Tuning a minibinder against a Lachnospiraceae arginine repressor

Target sequence: MTEVLQEGKNQHFKQASDFMSYFESLYPASESLTKQVQRAVKAMDLPKDAQGYFIINKTTEQIRQDDDIKHALSLSNASTTILTDATPVFLSLEPALCPYVKQLLLTSITFQDKILTITESSNGLLIYSSQPEQLEKLLQSFLVV

Starting binder: SSELEKAFKEFMKEKREEYQKYLKKVKELKENGGSEDEIEKELEKFVYNFLRDLIKFFRKYNQ

Predicted structure:
Amino acid sequence: MTEVLQEGKNQHFKQASDFMSYFESLYPASESLTKQVQRAVKAMDLPKDAQGYFIINKTTEQIRQDDDIKHALSLSNASTTILTDATPVFLSLEPALCPYVKQLLLTSITFQDKILTITESSNGLLIYSSQPEQLEKLLQSFLVV
Amino acid sequence: SSELEKAFKEFMKEKREEYQKYLKKVKELKENGGSEDEIEKELEKFVYNFLRDLIKFFRKYNQ
């Protein structure tokens, strides 16, 4: 039961007969019940995924939005991970320089072992690190006047 | 989860009550000389309403 509602596990109902267990808890199994379930499923005209499974837990708008996201991610060979030891260190910086400095830091041999990722903010960079104190010290050494 | 199971149990309780109402209506049709077509239409209505409500339940608890 709960498996039907798990995201990414929408492959439970491919044909009308797959709904029968929900009806049989209330109504004795029969050809008449089976025929009426088939008729009801057809009348609802539920959308299907690419594998032919009924999409029962999403609206048409959700399906469209999900497809747009999938398409966009496929264009960039996207991947995902959980950052478990990612502490932000903030570098205050003129907004116009943020993209340039971000690229310098991401390609730096000196910094590469200390930087997980960098996010641009309105007034600087959020530099995510597993070694935030060491990263901050290193950044400070580059700020010498 | 426990909240989902409780919600489904309550959903099914309501459907059992609707099933009993359906049975009562079929009994009344048979007693009043209702046709087999009329009785089948009551089954059709019950089945469609149950399936519609089941899908609404899945959508509600997927958000």
């Amino acid at each position: 039961m709960t498996e039907v509602l798990q995201e990414g596990k929408n492959q439970h109902f491919k044909q009308a007969s797959d709904f029968m267990s929900y009806f049989e808890s209330l109504y004795p199994a029969s050809e008449s019940l089976t025929k009426q379930v088939q008729r009801a499923v057809k009348a609802m005209d539920l959308p299907k995924d690419a594998q032919g499974y009924f999409i029962i837990n999403k609206t048409t708008e959700q399906i469209r939005q999900d497809d747009d996201i999938k398409h966009a991610l496929s264009l960039s060979n996207a991947s995902t991970t959980i950052l478990t030891d990612a502490t932000p260190v903030f570098l205050s910086l003129e907004p116009a320089l943020c993209p340039y400095v971000k690229q310098l830091l991401l390609t730096s041999i000196t910094f590469q072992d200390k930087i997980l990722t960098i996010t641009e903010s309105s007034n600087g960079l959020l530099i995510y690190s597993s070694q935030p104190e060491q990263l901050e010290k290193l950044l400070q050494s580059f700020l010498v006047v | 989860s426990s909240e989902l199971e409780k919600a489904f149990k309550e959903f099914m309780k309501e459907k059992r009550e609707e099933y009993q109402k359906y049975l009562k209506k079929v009994k009344e049709l048979k007693e009043n000389g209702g046709s087999e077509d009329e009785i089948e239409k009551e089954l059709e209505k019950f089945v469609y309403n149950f399936l519609r409500d089941l899908i609404k339940f899945f959508r509600k608890y997927n958000q």

The site on this arginine repressor is largely helical and hydrophobic. The 63-residue binder lays its second helix across it, from target Gln36 past Met44 to the loop around Asn57, while its first helix meets the target's N-terminus, Leu26 and Tyr27. All structures and binding effects here are computed by a model, with nothing measured. Each round modifies the current lead, initially the starting binder. Replacements are always in the binder, and the residues they touch are the target's.

1. Problem: Binder Tyr19 contacts target Leu26 and Tyr27, Tyr48 covers Ala40, Ala43 and Met44, and Tyr61 grazes Leu5. What does Y19W+Y48F+Y61I do? Solution: It is predicted to be tolerated, without displacing the lead. Trp19 loses Leu26 and Phe48 loses Ala43, while Ile61 settles against Leu5, so small losses and gains may cancel.

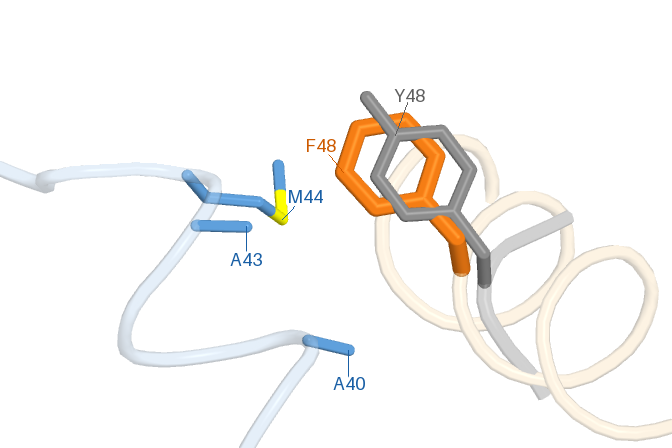
Y48F beside target Ala40, Ala43 and Met44, with the old side chain gray, the new orange and the target blue. These views use one predicted model apiece and draw its polar contacts as dashes; the text goes by what most predictions agree on, which may be fewer bonds.

2. Problem: Binder Phe8 meets target Met1 and Tyr22, Lys15 brushes Leu26, and Leu43 touches Tyr27, Ser32 and Gln36. How does F8W+K15L+L43V fare? Solution: The calculation disfavors it. Trp8 loses Met1, Leu15 remains peripheral and Val43 keeps only Gln36, perhaps being too short to span its patch.

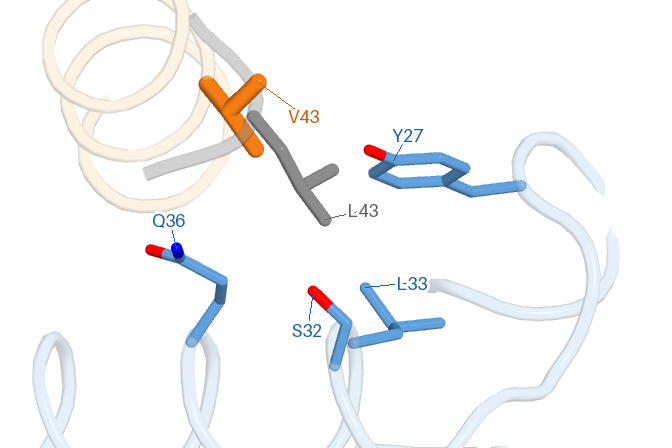
L43V with target Tyr27, Ser32, Leu33 and Gln36.

3. Problem: Binder Arg16 rests on target Leu26, Val47 on Phe23, Gln36 and Val37, and Tyr61 lightly on Leu5. What follows from R16H+V47A+Y61H? Solution: Computed binding hardly changes, and the lead stays. The histidines preserve the old contacts, while Ala47 retains only Gln36, a loss that appears affordable here.

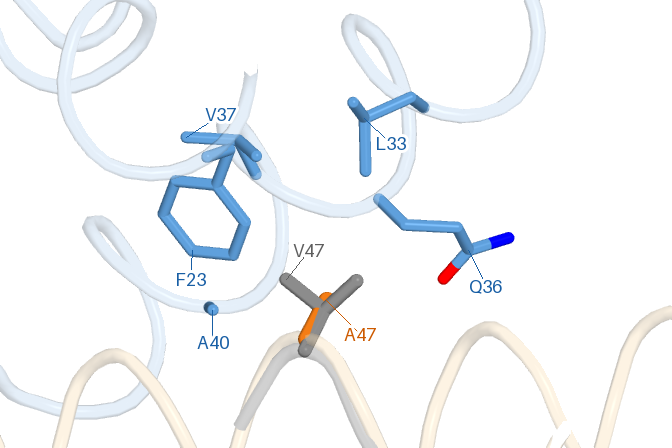
V47A with target Phe23, Gln36 and Val37.

4. Problem: Binder Leu51 sits among target Phe19, Ala40, Val41 and Met44, with Phe8 on Met1 and Tyr22, and Arg59 on Asn57 and Thr59. What about F8L+L51Y+R59I? Solution: It is predicted to be severely damaging, leaving no reliable model of the complex. A bulky, hydroxyl-bearing tyrosine may not fit leucine's nonpolar pocket, though its effect is not isolated.

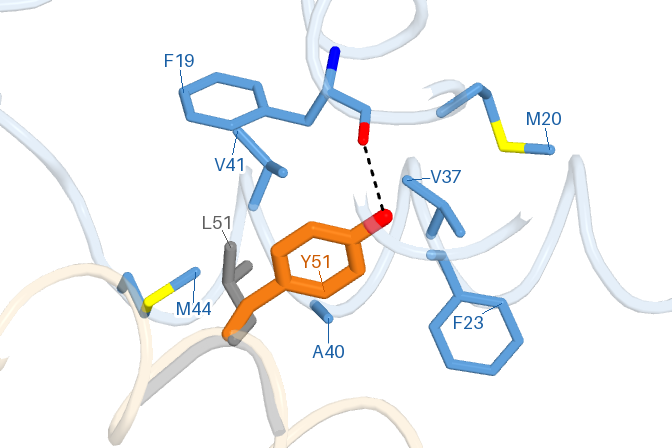
L51Y with target Phe19, Ala40, Val41 and Met44.

5. Problem: Binder Arg16 touches target Leu26, Val47 touches Phe23, Gln36 and Val37, and Asn62 hydrogen-bonds to the Asn57 backbone. How does R16V+V47L+N62T compare? Solution: It underperforms badly in silico, with no trustworthy placement. Crowding by the longer Leu47 is one possible cause.

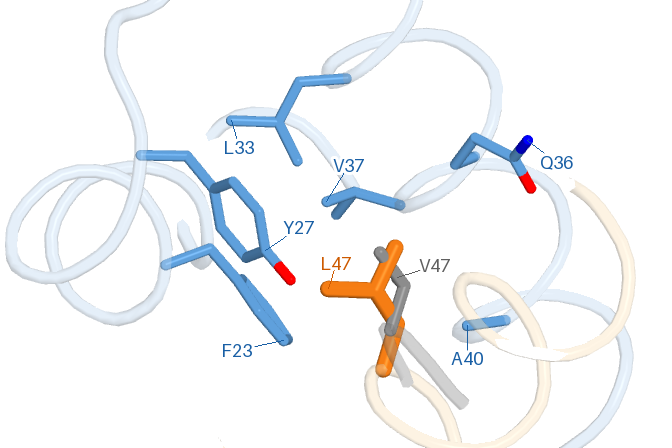
V47L with target Phe23, Gln36 and Val37.

6. Problem: Binder Glu44 lies on target Gln36, Leu54 on Tyr22, and Arg59 on Asn57 and Thr59. What does E44Y+L54V+R59K bring? Solution: It is computed to be unfavorable. Tyr44 adds Arg39 and Ala40, and Lys59 trades Thr59 for Lys58. Val54 shifts to Met1 and binder Phe8 also leaves target Tyr22, so uncovering that ring may be costly.

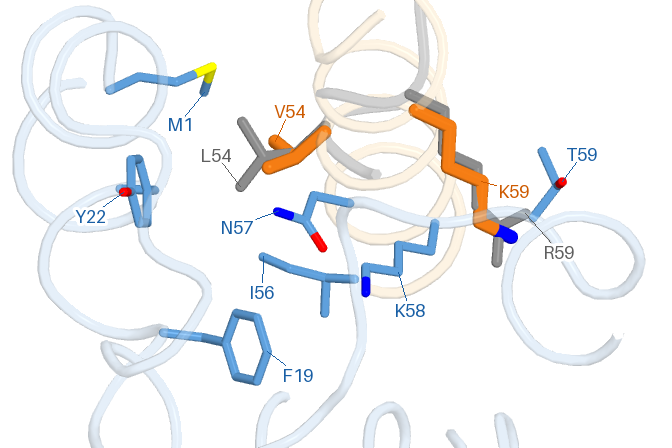
R59K and L54V with target Met1, Tyr22, Asn57, Lys58 and Thr59.

7. Problem: Binder Arg16 contacts target Leu26, which Phe46 only skims, and binder Tyr22 hydrogen-bonds to Tyr27. What is the effect of R16H+Y22F+F46W? Solution: The calculation is indifferent, so the lead stands. His16 keeps Leu26, Phe22 packs without the hydrogen bond, and Trp46 reaches Phe23, Leu26 and Tyr27. The broader ring may offset the lost bond.

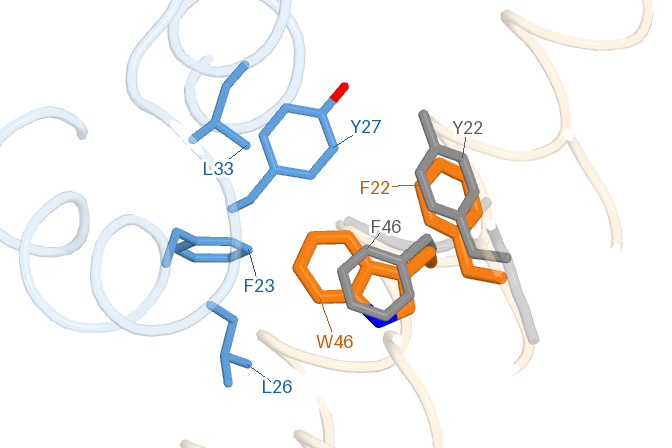
F46W and Y22F with target Phe23, Leu26 and Tyr27.

8. Problem: Binder Glu44 and Val47 both touch target Gln36, with Val47 also on Phe23 and Val37. How does E44Q+V47S do? Solution: It is disfavored by the calculation. Gln44 moves to Arg39, and Ser47 exchanges its packing for a hydrogen bond to Tyr27. Since alanine was tolerated, polarity seems a likelier problem than size.

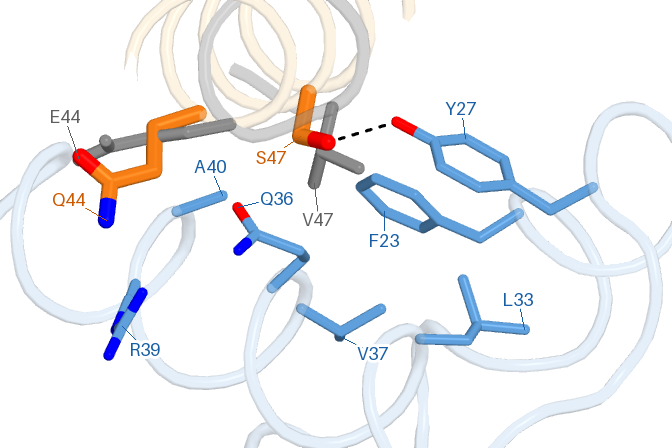
V47S and E44Q with target Phe23, Tyr27, Gln36, Val37 and Arg39.

9. Problem: Binder Tyr19 covers target Leu26 and Tyr27, and Leu54 meets Tyr22. What comes of Y19I+L54V? Solution: The pair underperforms in silico. Ile19 keeps only Leu26, Val54 has no stable partner, and binder Phe8 again leaves target Tyr22. The repeat suggests that valine is too short at 54.

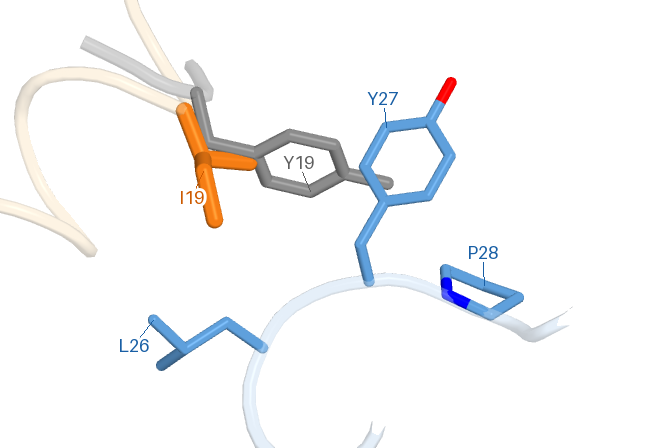
Y19I with target Leu26, Tyr27 and Pro28.

10. Problem: Binder Val47 faces target Phe23, Gln36 and Val37, while Tyr48 faces Ala40, Ala43 and Met44. How is V47L+Y48R judged? Solution: It is computed to be strongly unfavorable, and no convincing complex forms. Leu47 is again a suspect, but arginine also brings charge to a nonpolar patch.

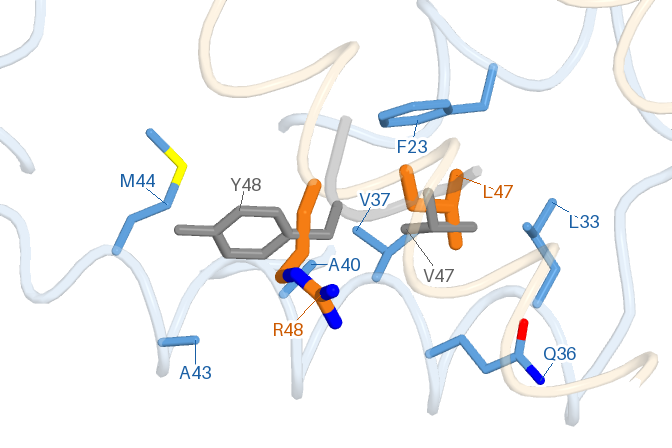
V47L and Y48R with target Phe23, Val37, Ala40, Ala43 and Met44.

11. Problem: Binder Phe8 contacts target Met1 and Tyr22, Ile55 grazes Met44, Leu46 and Ile56, and Tyr61 grazes Leu5. What does F8E+I55T+Y61F do? Solution: It is predicted to be damaging. Glu8 hydrogen-bonds to Thr2 but abandons Tyr22, Thr55 meets Met44, and Phe61 stays marginal. The new bonds probably cannot repay the lost hydrophobic surface.

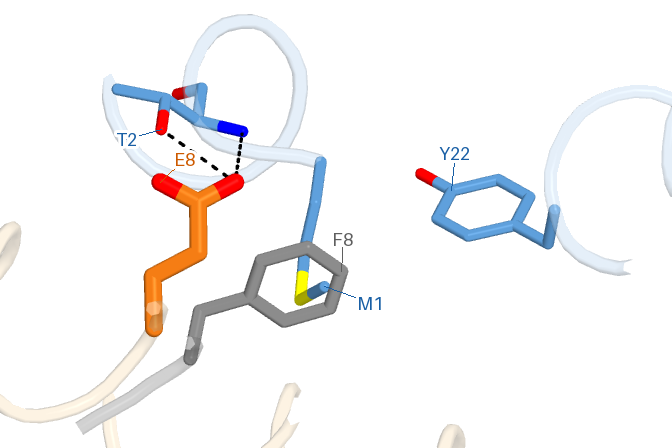
F8E with target Met1, Thr2 and Tyr22.

12. Problem: Binder Arg16 touches target Leu26, Leu51 touches Phe19, Ala40, Val41 and Met44, and Arg59 touches Asn57 and Thr59. Where does R16W+L51F+R59K land? Solution: The calculation heavily disfavors it and yields no dependable arrangement. Both aromatics tried at 51 accompany this result, suggesting that the pocket is too tight for a ring.

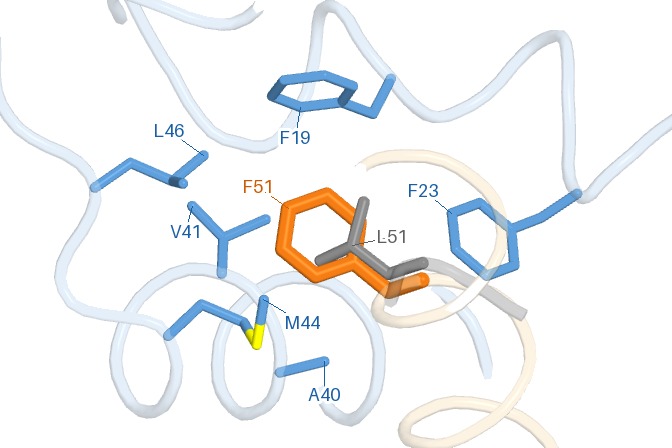
L51F with target Phe19, Ala40, Val41 and Met44.

13. Problem: Binder Tyr22 bonds to target Tyr27, Val47 meets Phe23, Gln36 and Val37, and Phe58 nestles among Met1, Val4, Leu5, Phe13, Tyr22 and Ile56. What about Y22F+V47A+F58M? Solution: It is computed to be unfavorable. Phe22 disengages, Ala47 keeps only Gln36, and Met58 loses Val4. The first two replacements appeared in tolerated designs, so losses may be accumulating.

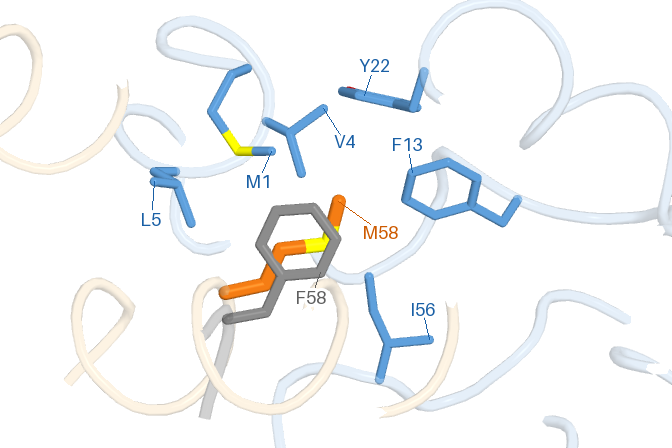
F58M with target Met1, Val4, Leu5, Phe13, Tyr22 and Ile56.

14. Problem: Binder Glu5 lightly touches target Thr2, as Ile55 does Met44, Leu46 and Ile56. How does E5S+I55T fare? Solution: It underperforms in silico. Ser5 loses contact, while Thr55 packs against Met44 and Ile56. The contacts explain little, though a hydroxyl may suit these nonpolar neighbors poorly.

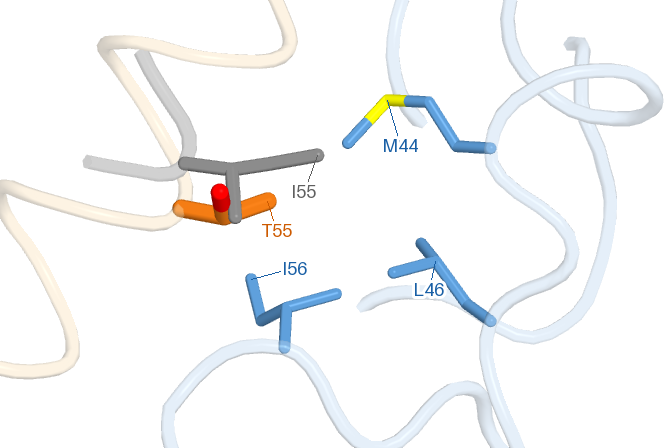
I55T with target Met44, Leu46 and Ile56.

15. Problem: Binder Tyr48 covers target Ala40, Ala43 and Met44, and Leu54 leans on Tyr22. What follows from Y48F+L54H? Solution: It is predicted to be damaging. Phe48 loses Ala43, His54 touches Met1 and Tyr22, and binder Phe8 is parted from target Tyr22. With Y48F tolerated in round 1, the polar histidine is the likelier cause.

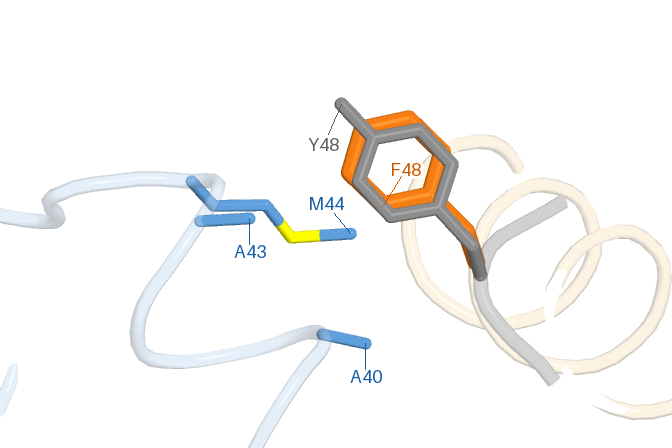
Y48F with target Ala40, Ala43 and Met44.

16. Problem: Binder Leu43 contacts target Tyr27, Ser32 and Gln36, and Asn62 bonds to the Asn57 backbone. What does L43F+N62S do? Solution: It is predicted to be advantageous and becomes the current lead. Phe43 keeps leucine's partners and adds Leu33, while Ser62 preserves the hydrogen bond. Fuller packing at 43 would fit valine's poor showing, although neither replacement is tested alone.

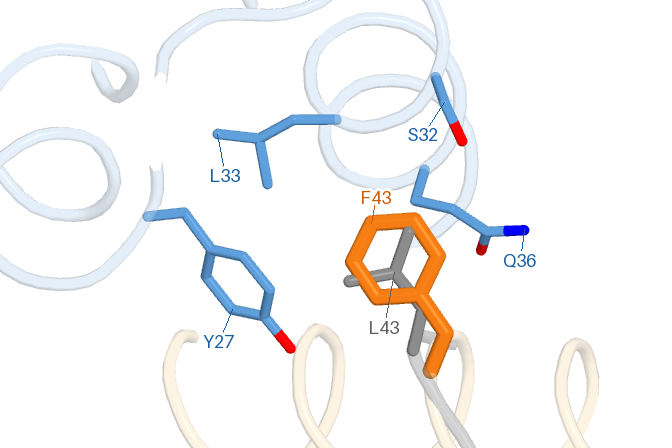
L43F with target Tyr27, Ser32, Leu33 and Gln36.

17. Problem: In this lead, binder Val26 has no lasting partner, Phe46 touches target Tyr27, and Val47 touches Phe23, Gln36 and Val37. How does V26A+F46W+V47S compare? Solution: The calculation disfavors it. Ala26 stays uninvolved and Trp46 adds Phe23 and Leu26, but Ser47 keeps only Gln36, now hydrogen-bonded. Serine again seems ill suited to this partly nonpolar spot.

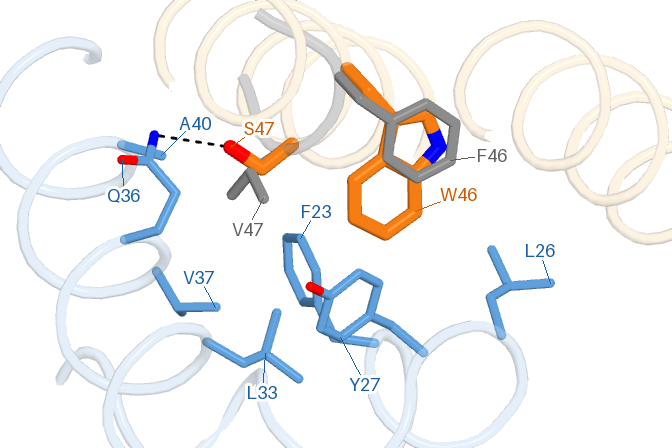
V47S and F46W with target Phe23, Leu26, Tyr27, Gln36 and Val37.

18. Problem: Binder Tyr19 and Phe46 both rest on target Tyr27, and Phe58 meets Met1, Val4, Leu5, Phe13, Tyr22 and Ile56. What comes of Y19A+F46W+F58M? Solution: It outperforms the current lead in silico and is kept. Ala19 just brushes Leu26, Trp46 covers Leu26 and Tyr27, and Met58 gives up Val4 and Tyr22. Binder Leu23 now reaches Tyr27, and Glu5 hydrogen-bonds to Thr2. Trimming position 19 may make room for tryptophan, but the credit cannot be divided.

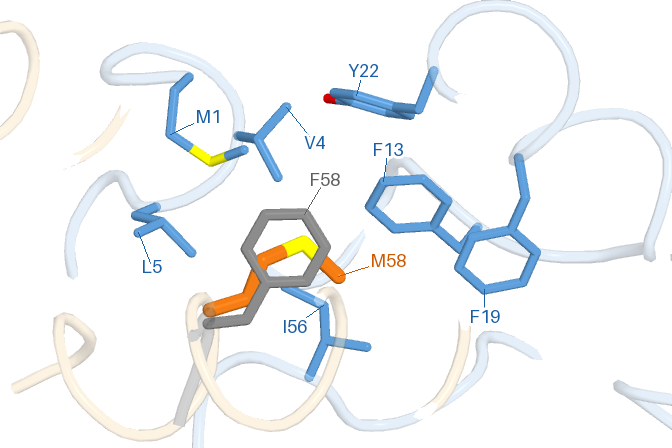
F58M with target Met1, Val4, Leu5, Phe13, Tyr22 and Ile56.

The best design carries Y19A+L43F+F46W+F58M+N62S and is computed to be far more favorable than the start, with a confidently modelled interface.

Final binder: SSELEKAFKEFMKEKREEAQKYLKKVKELKENGGSEDEIEKEFEKWVYNFLRDLIKFMRKYSQ

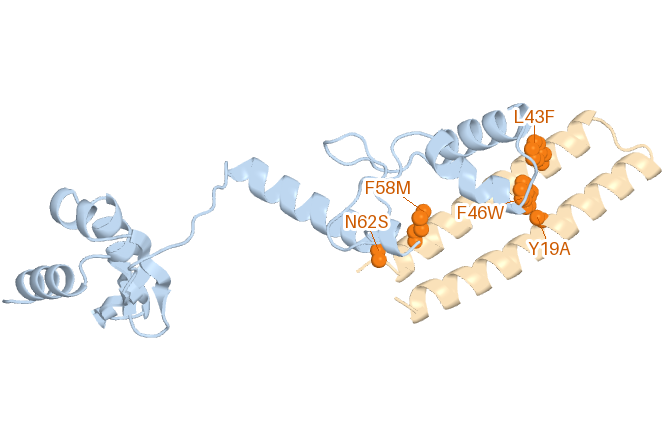
The final complex, with the target pale blue, the binder pale orange and side chains changed from the start as orange spheres.

The predictions favor a hydrophobic second helix whose side chains match the space available. Binder Val47 fits against target Phe23 and Val37, and Leu51 among Phe19, Ala40, Val41 and Met44. Aromatics suit binder positions 43, 46, 48 and 50, covering the target from Tyr22 and Tyr27 to Met44. Binder Phe8 and Leu54 cover target Tyr22, while Ile55 and Met58 offer nonpolar surface near Leu46 and Ile56. Polar contacts belong at the edges, with binder Glu5 on target Thr2, Glu40 on Gln36 and Arg39, and Arg59 and Ser62 on the loop backbone.

Although replacements always came in groups, the predictions argue most strongly against leucine at binder position 47 and aromatics at 51. They also discourage valine at 43 or 54, arginine at 48, and polar side chains at 8, 47, 54 or 55, even when a new hydrogen bond forms.